The target is the RCK N-terminal domain-containing protein of [Bacteroides] pectinophilus ATCC 43243.

Target sequence: MKSVLLIGLGRFGRHIAKKLNEMDHQVMAVDSDEERVNDVISYVTNAQIGDSTNEQFLSSLGIRNFDTCIVAIGDDFQSSLETASLLKELGAKR

Starting minibinder: NPPPYRTPNYPIRFVKTDMSKEELIQLLRDVLEDMGLEFDEDDISVEEEHDEDEGTTDYTFNIRAKQ

Here is the predicted structure of the unmutated complex.
């Protein structure tokens, strides 16, 4: 059992969330689209609506508390890169 | 010009993970199967980036899920 942050709940991301739940992982799911978040809420541990390219929002999630962070943003390449870069910075030892 | 990213090439990034590469590949394989998508091992590329200070690894998987 691991604690997983999953960002991006498009068609690929929602399937990842479902699979992680089936593996008994604790999942926090994040997407800026409320309907996408509502679609997974029954099989994730927590869900939040927010902009993952916003550093203050990501910091509020407690990035260092997760064993793994997953970025599954498939419809916006720039958002995918920015989110991953922010996660690396917020998760870095300091 | 930015590269065309609308082709079926889906980047999945694992940041600060303690999961093994083999565990991640199996996870993605299971996900693709659940979606009804077929892929060969050549349709998944992976990039690794080690963080020597934390002893963690970042993975970027690019998945070409074409028929």
């Amino acid at each position: 059992m691991k604690s997983v942050l999953l960002i991006g709940l498009g068609r690929f991301g929602r399937h990842i969330a479902k699979k992680l739940n089936e593996m008994d992982h604790q999942v926090m799911a994040v997407d800026s689209d409320e309907e996408r978040v509502n679609d997974v809420i029954s099989y994730v541990t927590n869900a939040q609506i927010g902009d993952s390219t916003n550093e203050q929002f990501l910091s509020s999630l407690g990035i260092r508390n997760f064993d793994t962070c997953i970025v599954a943003i498939g419809d916006d390449f720039q958002s995918s890169l920015e989110t991953a870069s922010l996660l690396k910075e917020l998760g870095a030892k300091r | 010009n930015p590269p065309p990213y609308r082709t079926p090439n889906y980047p999945i990034r694992f940041v600060k993970t303690d999961m093994s590469k083999e565990e991640l590949i199996q996870l993605l394989r299971d996900v693709l199967e659940d979606m009804g998508l077929e892929f060969d091992e050549d349709d998944i590329s992976v990039e690794e980036e080690h963080d020597e200070d934390e002893g963690t690894t970042d993975y970027t998987f690019n998945i070409r899920a074409k028929q």

All structures and binding effects here are computed estimates that only experiments could confirm.

The first mutant is Phe14Trp + Thr17Tyr + Asp30Glu. Binder Phe14 rests on target Ile70, Thr17 hydrogen-bonds to target Thr68, and Asp30 touches target Lys19. With these changes, the starting design is predicted to remain by far the better binder. Trp14 reaches target Thr68, but Tyr17 loses the hydrogen bond, suggesting that this stretch accommodates extra bulk poorly.

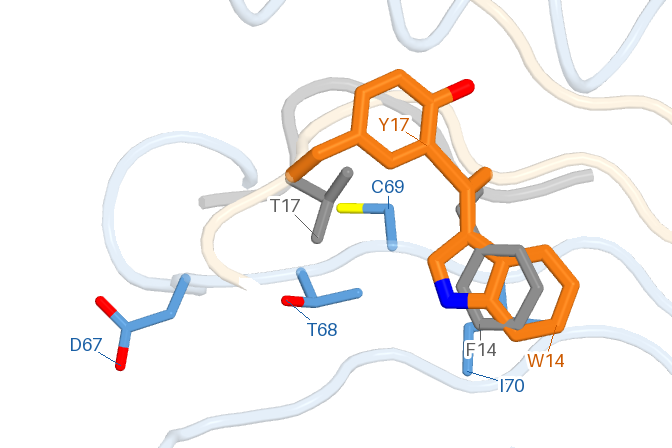
Phe14Trp and Thr17Tyr beside target Asp67 to Ile70, with old side chains gray, new ones orange and target residues blue. These views use one predicted model apiece and draw its polar contacts as dashes; only those that persist from model to model count as bonds in the text.

Lys16Tyr + Thr17Ser + Val31Ala alters the same threonine, along with Lys16, which bonds to the backbone of target Phe66, and Val31, which meets target His15, Ile16 and Lys19. The modelled interaction is disfavoured. Tyr16 finds other backbone partners and Ala31 stays against the target helix, but Ser17 only grazes target Thr68. Threonine's methyl group may help position its hydroxyl.

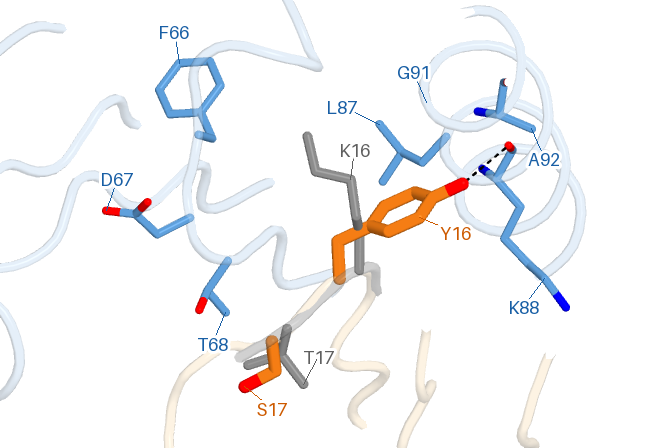
Lys16Tyr and Thr17Ser near target Phe66, Thr68, Lys88 and Ala92.

Val15Ala + Lys16Phe + Glu49Trp replaces that lysine, a valine lying on target Ala84, Leu87 and Lys88, and a glutamate salt-bridged to the same Lys88. The expectation is that binding is about unchanged, and the starting design stays. Phe16 meets target Leu87, Lys88 and Gly91, perhaps offsetting the lost valine packing and salt bridge.

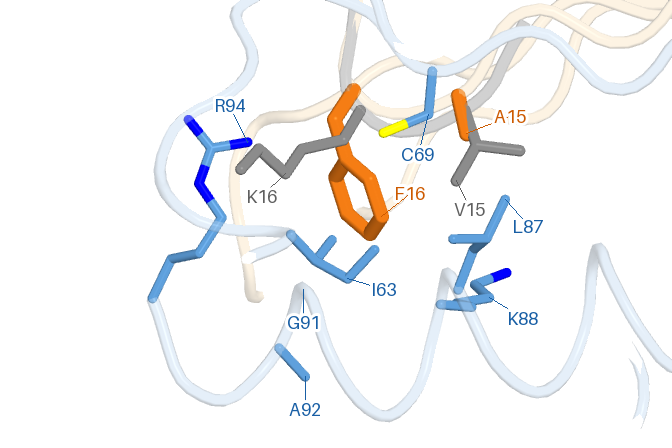
Lys16Phe and Val15Ala near target Cys69, Leu87, Lys88 and Gly91.

In Thr17Tyr + Asp18Gln + Met35Leu, the outgoing threonine bonds to target Thr68, the aspartate pairs with target Lys2, and the methionine covers target Phe12 and His15. This mutant is predicted to bind far worse. No reliable bound arrangement emerges, so contacts cannot explain the loss.

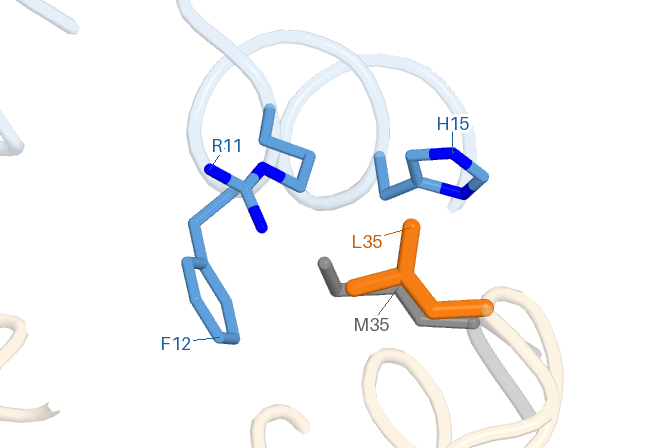
Met35Leu with target Arg11, Phe12 and His15.

Pro11Tyr + Lys16Phe + Asp30Leu changes a strand proline that hardly reaches the target, the lysine bonded to target Phe66, and the aspartate beside target Lys19. Here the starting design is predicted to be outperformed, and the mutant becomes the working design. Tyr11 meets target Phe77, Phe16 nestles among target Ile63, Cys69, Leu87 and Gly91, and Leu30 stays on target Lys19. Added nonpolar burial is a plausible cause, though no single change can be credited.

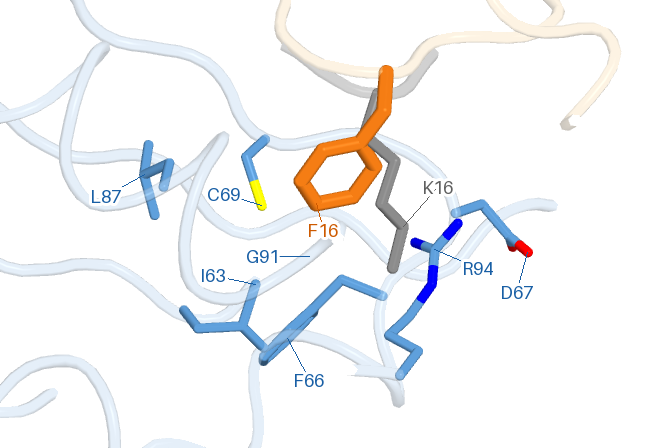
Lys16Phe among target Ile63, Cys69, Leu87 and Gly91.

Leu32Ile alters a binder helix residue that leans on target Phe12. The computed interaction is disfavoured. Ile32 still touches the ring, while binder Ile12 loses target Ile70. Branching next to the backbone may suit this helix less well.

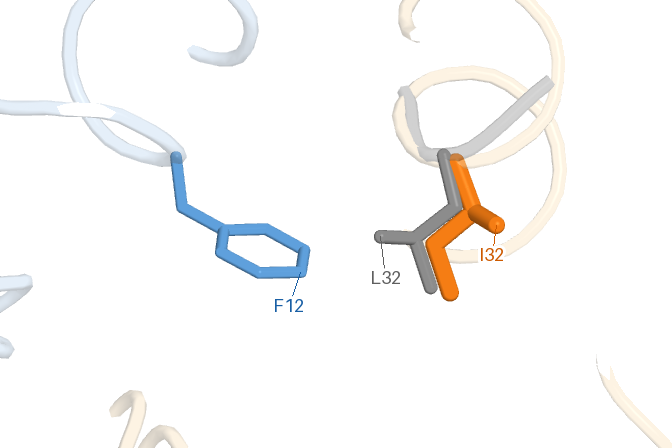
Leu32Ile beside target Phe12.

In Tyr10Trp + Val15His + Leu28Phe, the old tyrosine touches target Phe12, the leucine skims it, and the valine lies on target Leu87 and Lys88. The expectation is that binding weakens greatly. Trp10 adds target Arg11 and Gly74, Phe28 finds no lasting partner, and salt bridges to target Lys2 and Lys19 disappear. His15 keeps the strand pairing, but its polar ring may fit this largely nonpolar spot badly.

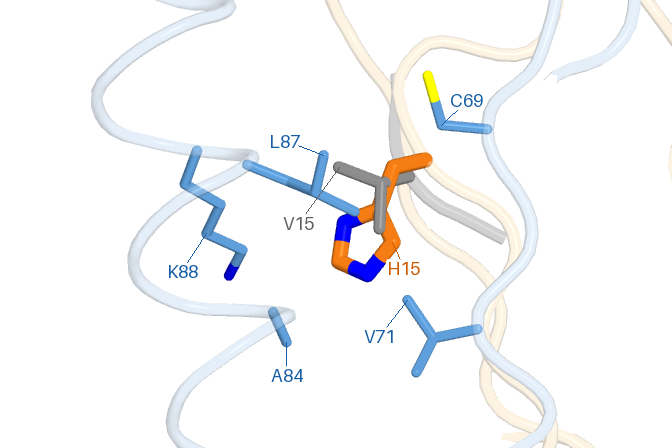
Val15His near target Cys69, Ala84, Leu87 and Lys88.

Ile12Leu + Asp18Glu + Asp34Glu replaces an isoleucine set against target Phe12, Ile16 and Ile70, and aspartates paired with target Lys2 and Lys19. The mutant binds far worse, by prediction. Leu12 trades target Ile70 for Ala72, and Glu34 keeps its salt bridge. Glu18 loses its own and forms a backbone bond with target Asp67, where the neighbouring negative charges may repel.

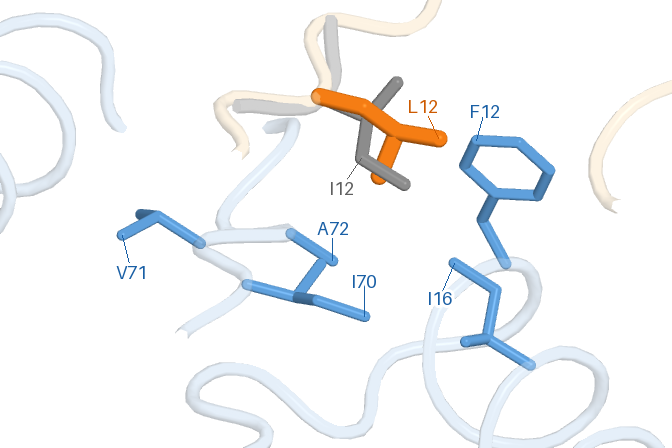
Ile12Leu among target Phe12, Ile16, Ile70 and Ala72.

Phe16Val + Leu30Glu + Glu54Thr changes the ring lodged by target Leu87 and Gly91, the leucine on target Lys19, and a loop residue brushing target Ala92. The working design is predicted to remain the better binder. Glu30 gains a salt bridge to target Lys19, but Val16 scarcely reaches its neighbours and is probably too small to replace the ring.

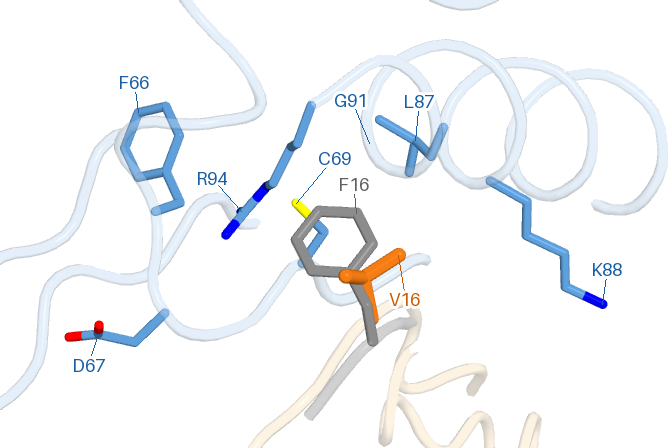
Phe16Val near target Cys69, Leu87, Lys88 and Gly91.

Thr17Ser + Leu28Met + Val31Ile alters the partner of target Thr68 and two helix residues facing target Phe12. In the model, interaction is disfavoured. Met28 now presses on that ring and Ile31 keeps valine's partners, but Ser17 again loses the hydrogen bond, a likely contributor.

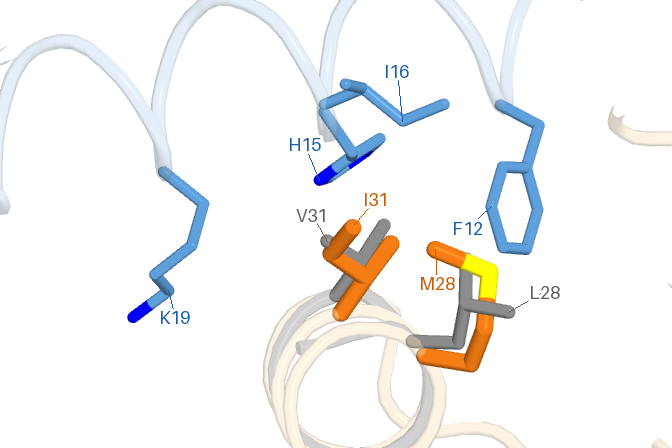
Val31Ile and Leu28Met facing target Phe12, His15, Ile16 and Lys19.

Ile12Leu now comes alone, at the strand position touching target Phe12, Ile16 and Ile70. The prediction is that it weakens binding. Leu12 keeps these partners and adds target Ala72, yet binder Arg13 loses its bond to target Ser80 and binder Leu32 leaves target Phe12. Isoleucine's shape, well suited to strands, may hold the surrounding residues in place.

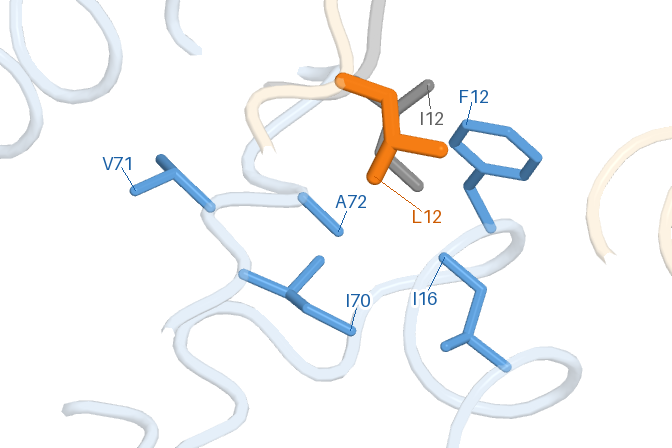
Ile12Leu with target Phe12, Ile16 and Ile70 to Ala72.

Ile12Leu + Asp34Ile + Glu54Asp combines that change with others at the aspartate paired with target Lys19 and the glutamate near target Ala92. This mutant is computed to bind far worse. Its placement is too uncertain to interpret, though removing a salt bridge may compound the cost of Leu12.

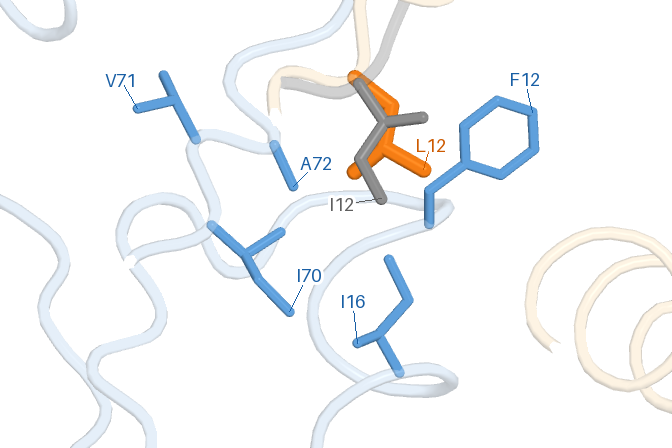
Ile12Leu near target Phe12, Ile16, Ile70 and Val71.

In Arg13Met + Leu28Lys + Val31Glu, the outgoing arginine bonds to target Ser80, while the leucine and valine face target Phe12. The working design is expected to remain much the better binder. No dependable complex is found, but placing charges against a hydrophobic patch is a plausible cause.

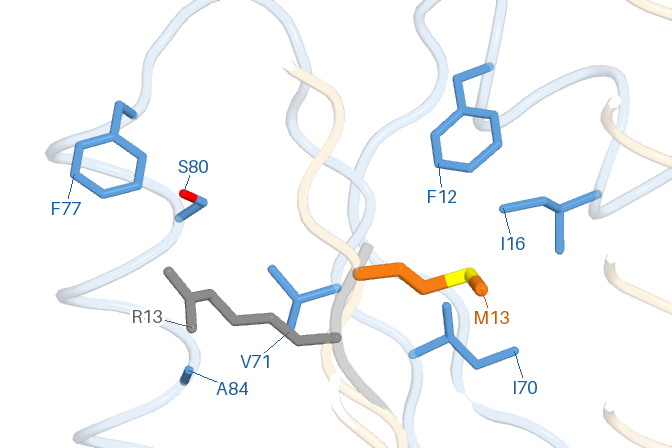
Arg13Met with target Val71, Phe77, Ser80 and Ala84.

Arg13Glu changes only that arginine, which also pairs through its backbone with target Val71. The predicted interaction is favoured, and this becomes the working design. Glu13 keeps the pairing and touches target Ala84, although the bond to target Ser80 and the binder's salt bridges to target Lys88 vanish. These contacts do not readily explain the gain.

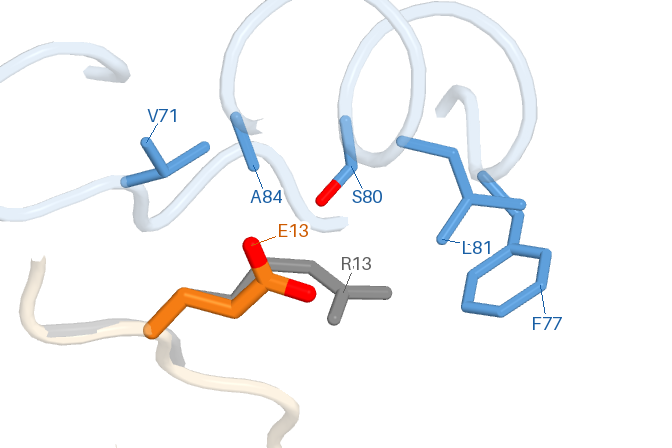
Arg13Glu beside target Val71, Ser80 and Ala84.

Asp18Thr + Val31Ala + Ser45Glu replaces the charged partner of target Lys2, the valine against target Phe12, His15, Ile16 and Lys19, and a serine with no stable contact. The expectation is that binding strengthens, and all three changes are kept. Thr18 hydrogen-bonds to target Lys2, Ala31 gives up target Lys19, and Glu45 stays unengaged. Binder Leu28 now meets target Phe12 and Ile16, so alanine may let the helices settle together. The same packing arose in Lys16Tyr + Thr17Ser + Val31Ala, where the other changes may have outweighed it.

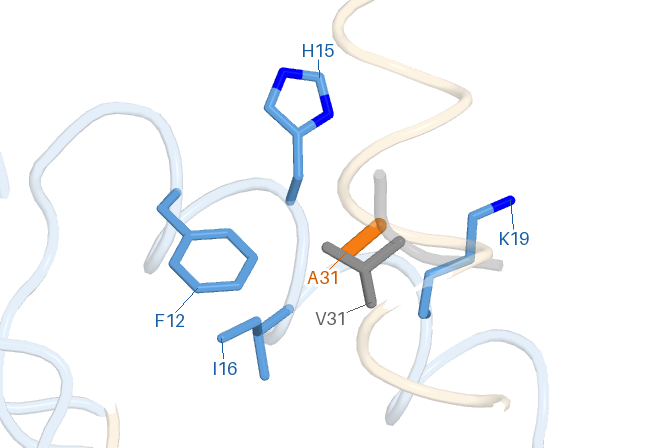
Val31Ala facing target Phe12, His15, Ile16 and Lys19.

Thr7Glu + Glu13Ile + Gln67Asn changes two binder loop residues without lasting contacts and the glutamate paired with target Val71. The mutant binds worse, by prediction. Ile13 retains the pairing and touches target Ala84, and binder Asp58 regains its salt bridge to target Lys88. Contacts leave the loss unexplained, though position 13 may prefer a negative charge.

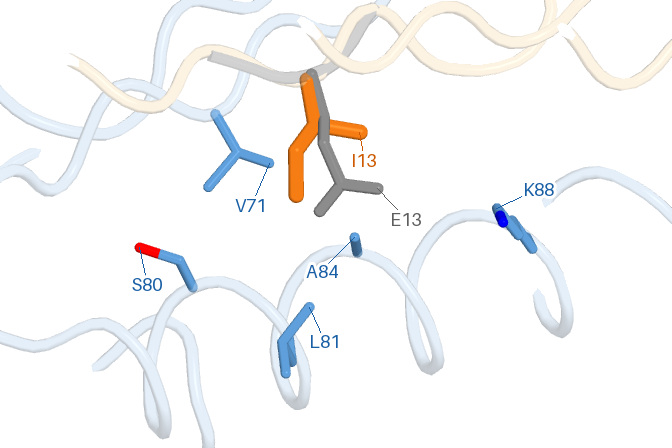
Glu13Ile near target Val71, Ala84 and Lys88.

The best design overall carries Pro11Tyr + Arg13Glu + Lys16Phe + Asp18Thr + Asp30Leu + Val31Ala + Ser45Glu. It is predicted to bind far better than the start, through a confidently modelled interface.

Final sequence: NPPPYRTPNYYIEFVFTTMSKEELIQLLRLALEDMGLEFDEDDIEVEEEHDEDEGTTDYTFNIRAKQ

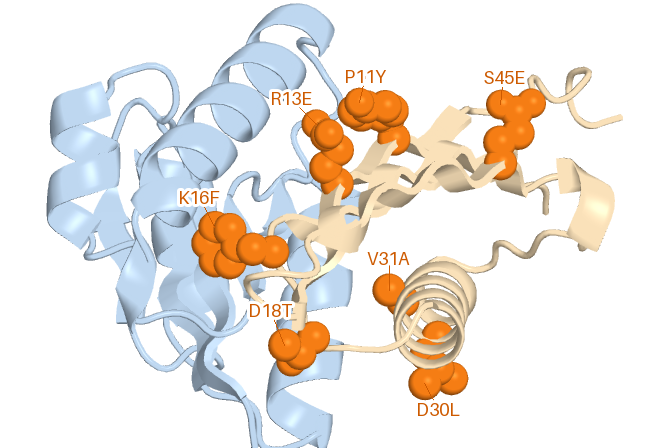
The final complex, with the target pale blue, the binder pale orange and the changed side chains as orange spheres.

The predictions favour a binder strand whose positions 13 and 15 pair with the backbones of target Val71 and Cys69. Along this strand and the following loop, they prefer aromatic rings at 11 and 16, isoleucine at 12, glutamate at 13, a compact nonpolar residue at 15, threonine at 17 and a short polar partner for target Lys2 at 18. On the binder helix, they favour Leu28, a small Ala31, Leu32 and Met35 around target Phe12, with Leu30 and Asp34 at target Lys19. Only the preferences at 12, 13 and 32 rest on isolated changes. The models discourage swapping leucine and isoleucine at 12 or 32, replacing Thr17, putting glutamate at 18 beside target Asp67, and pointing charges at the hydrophobic patch around target Phe12.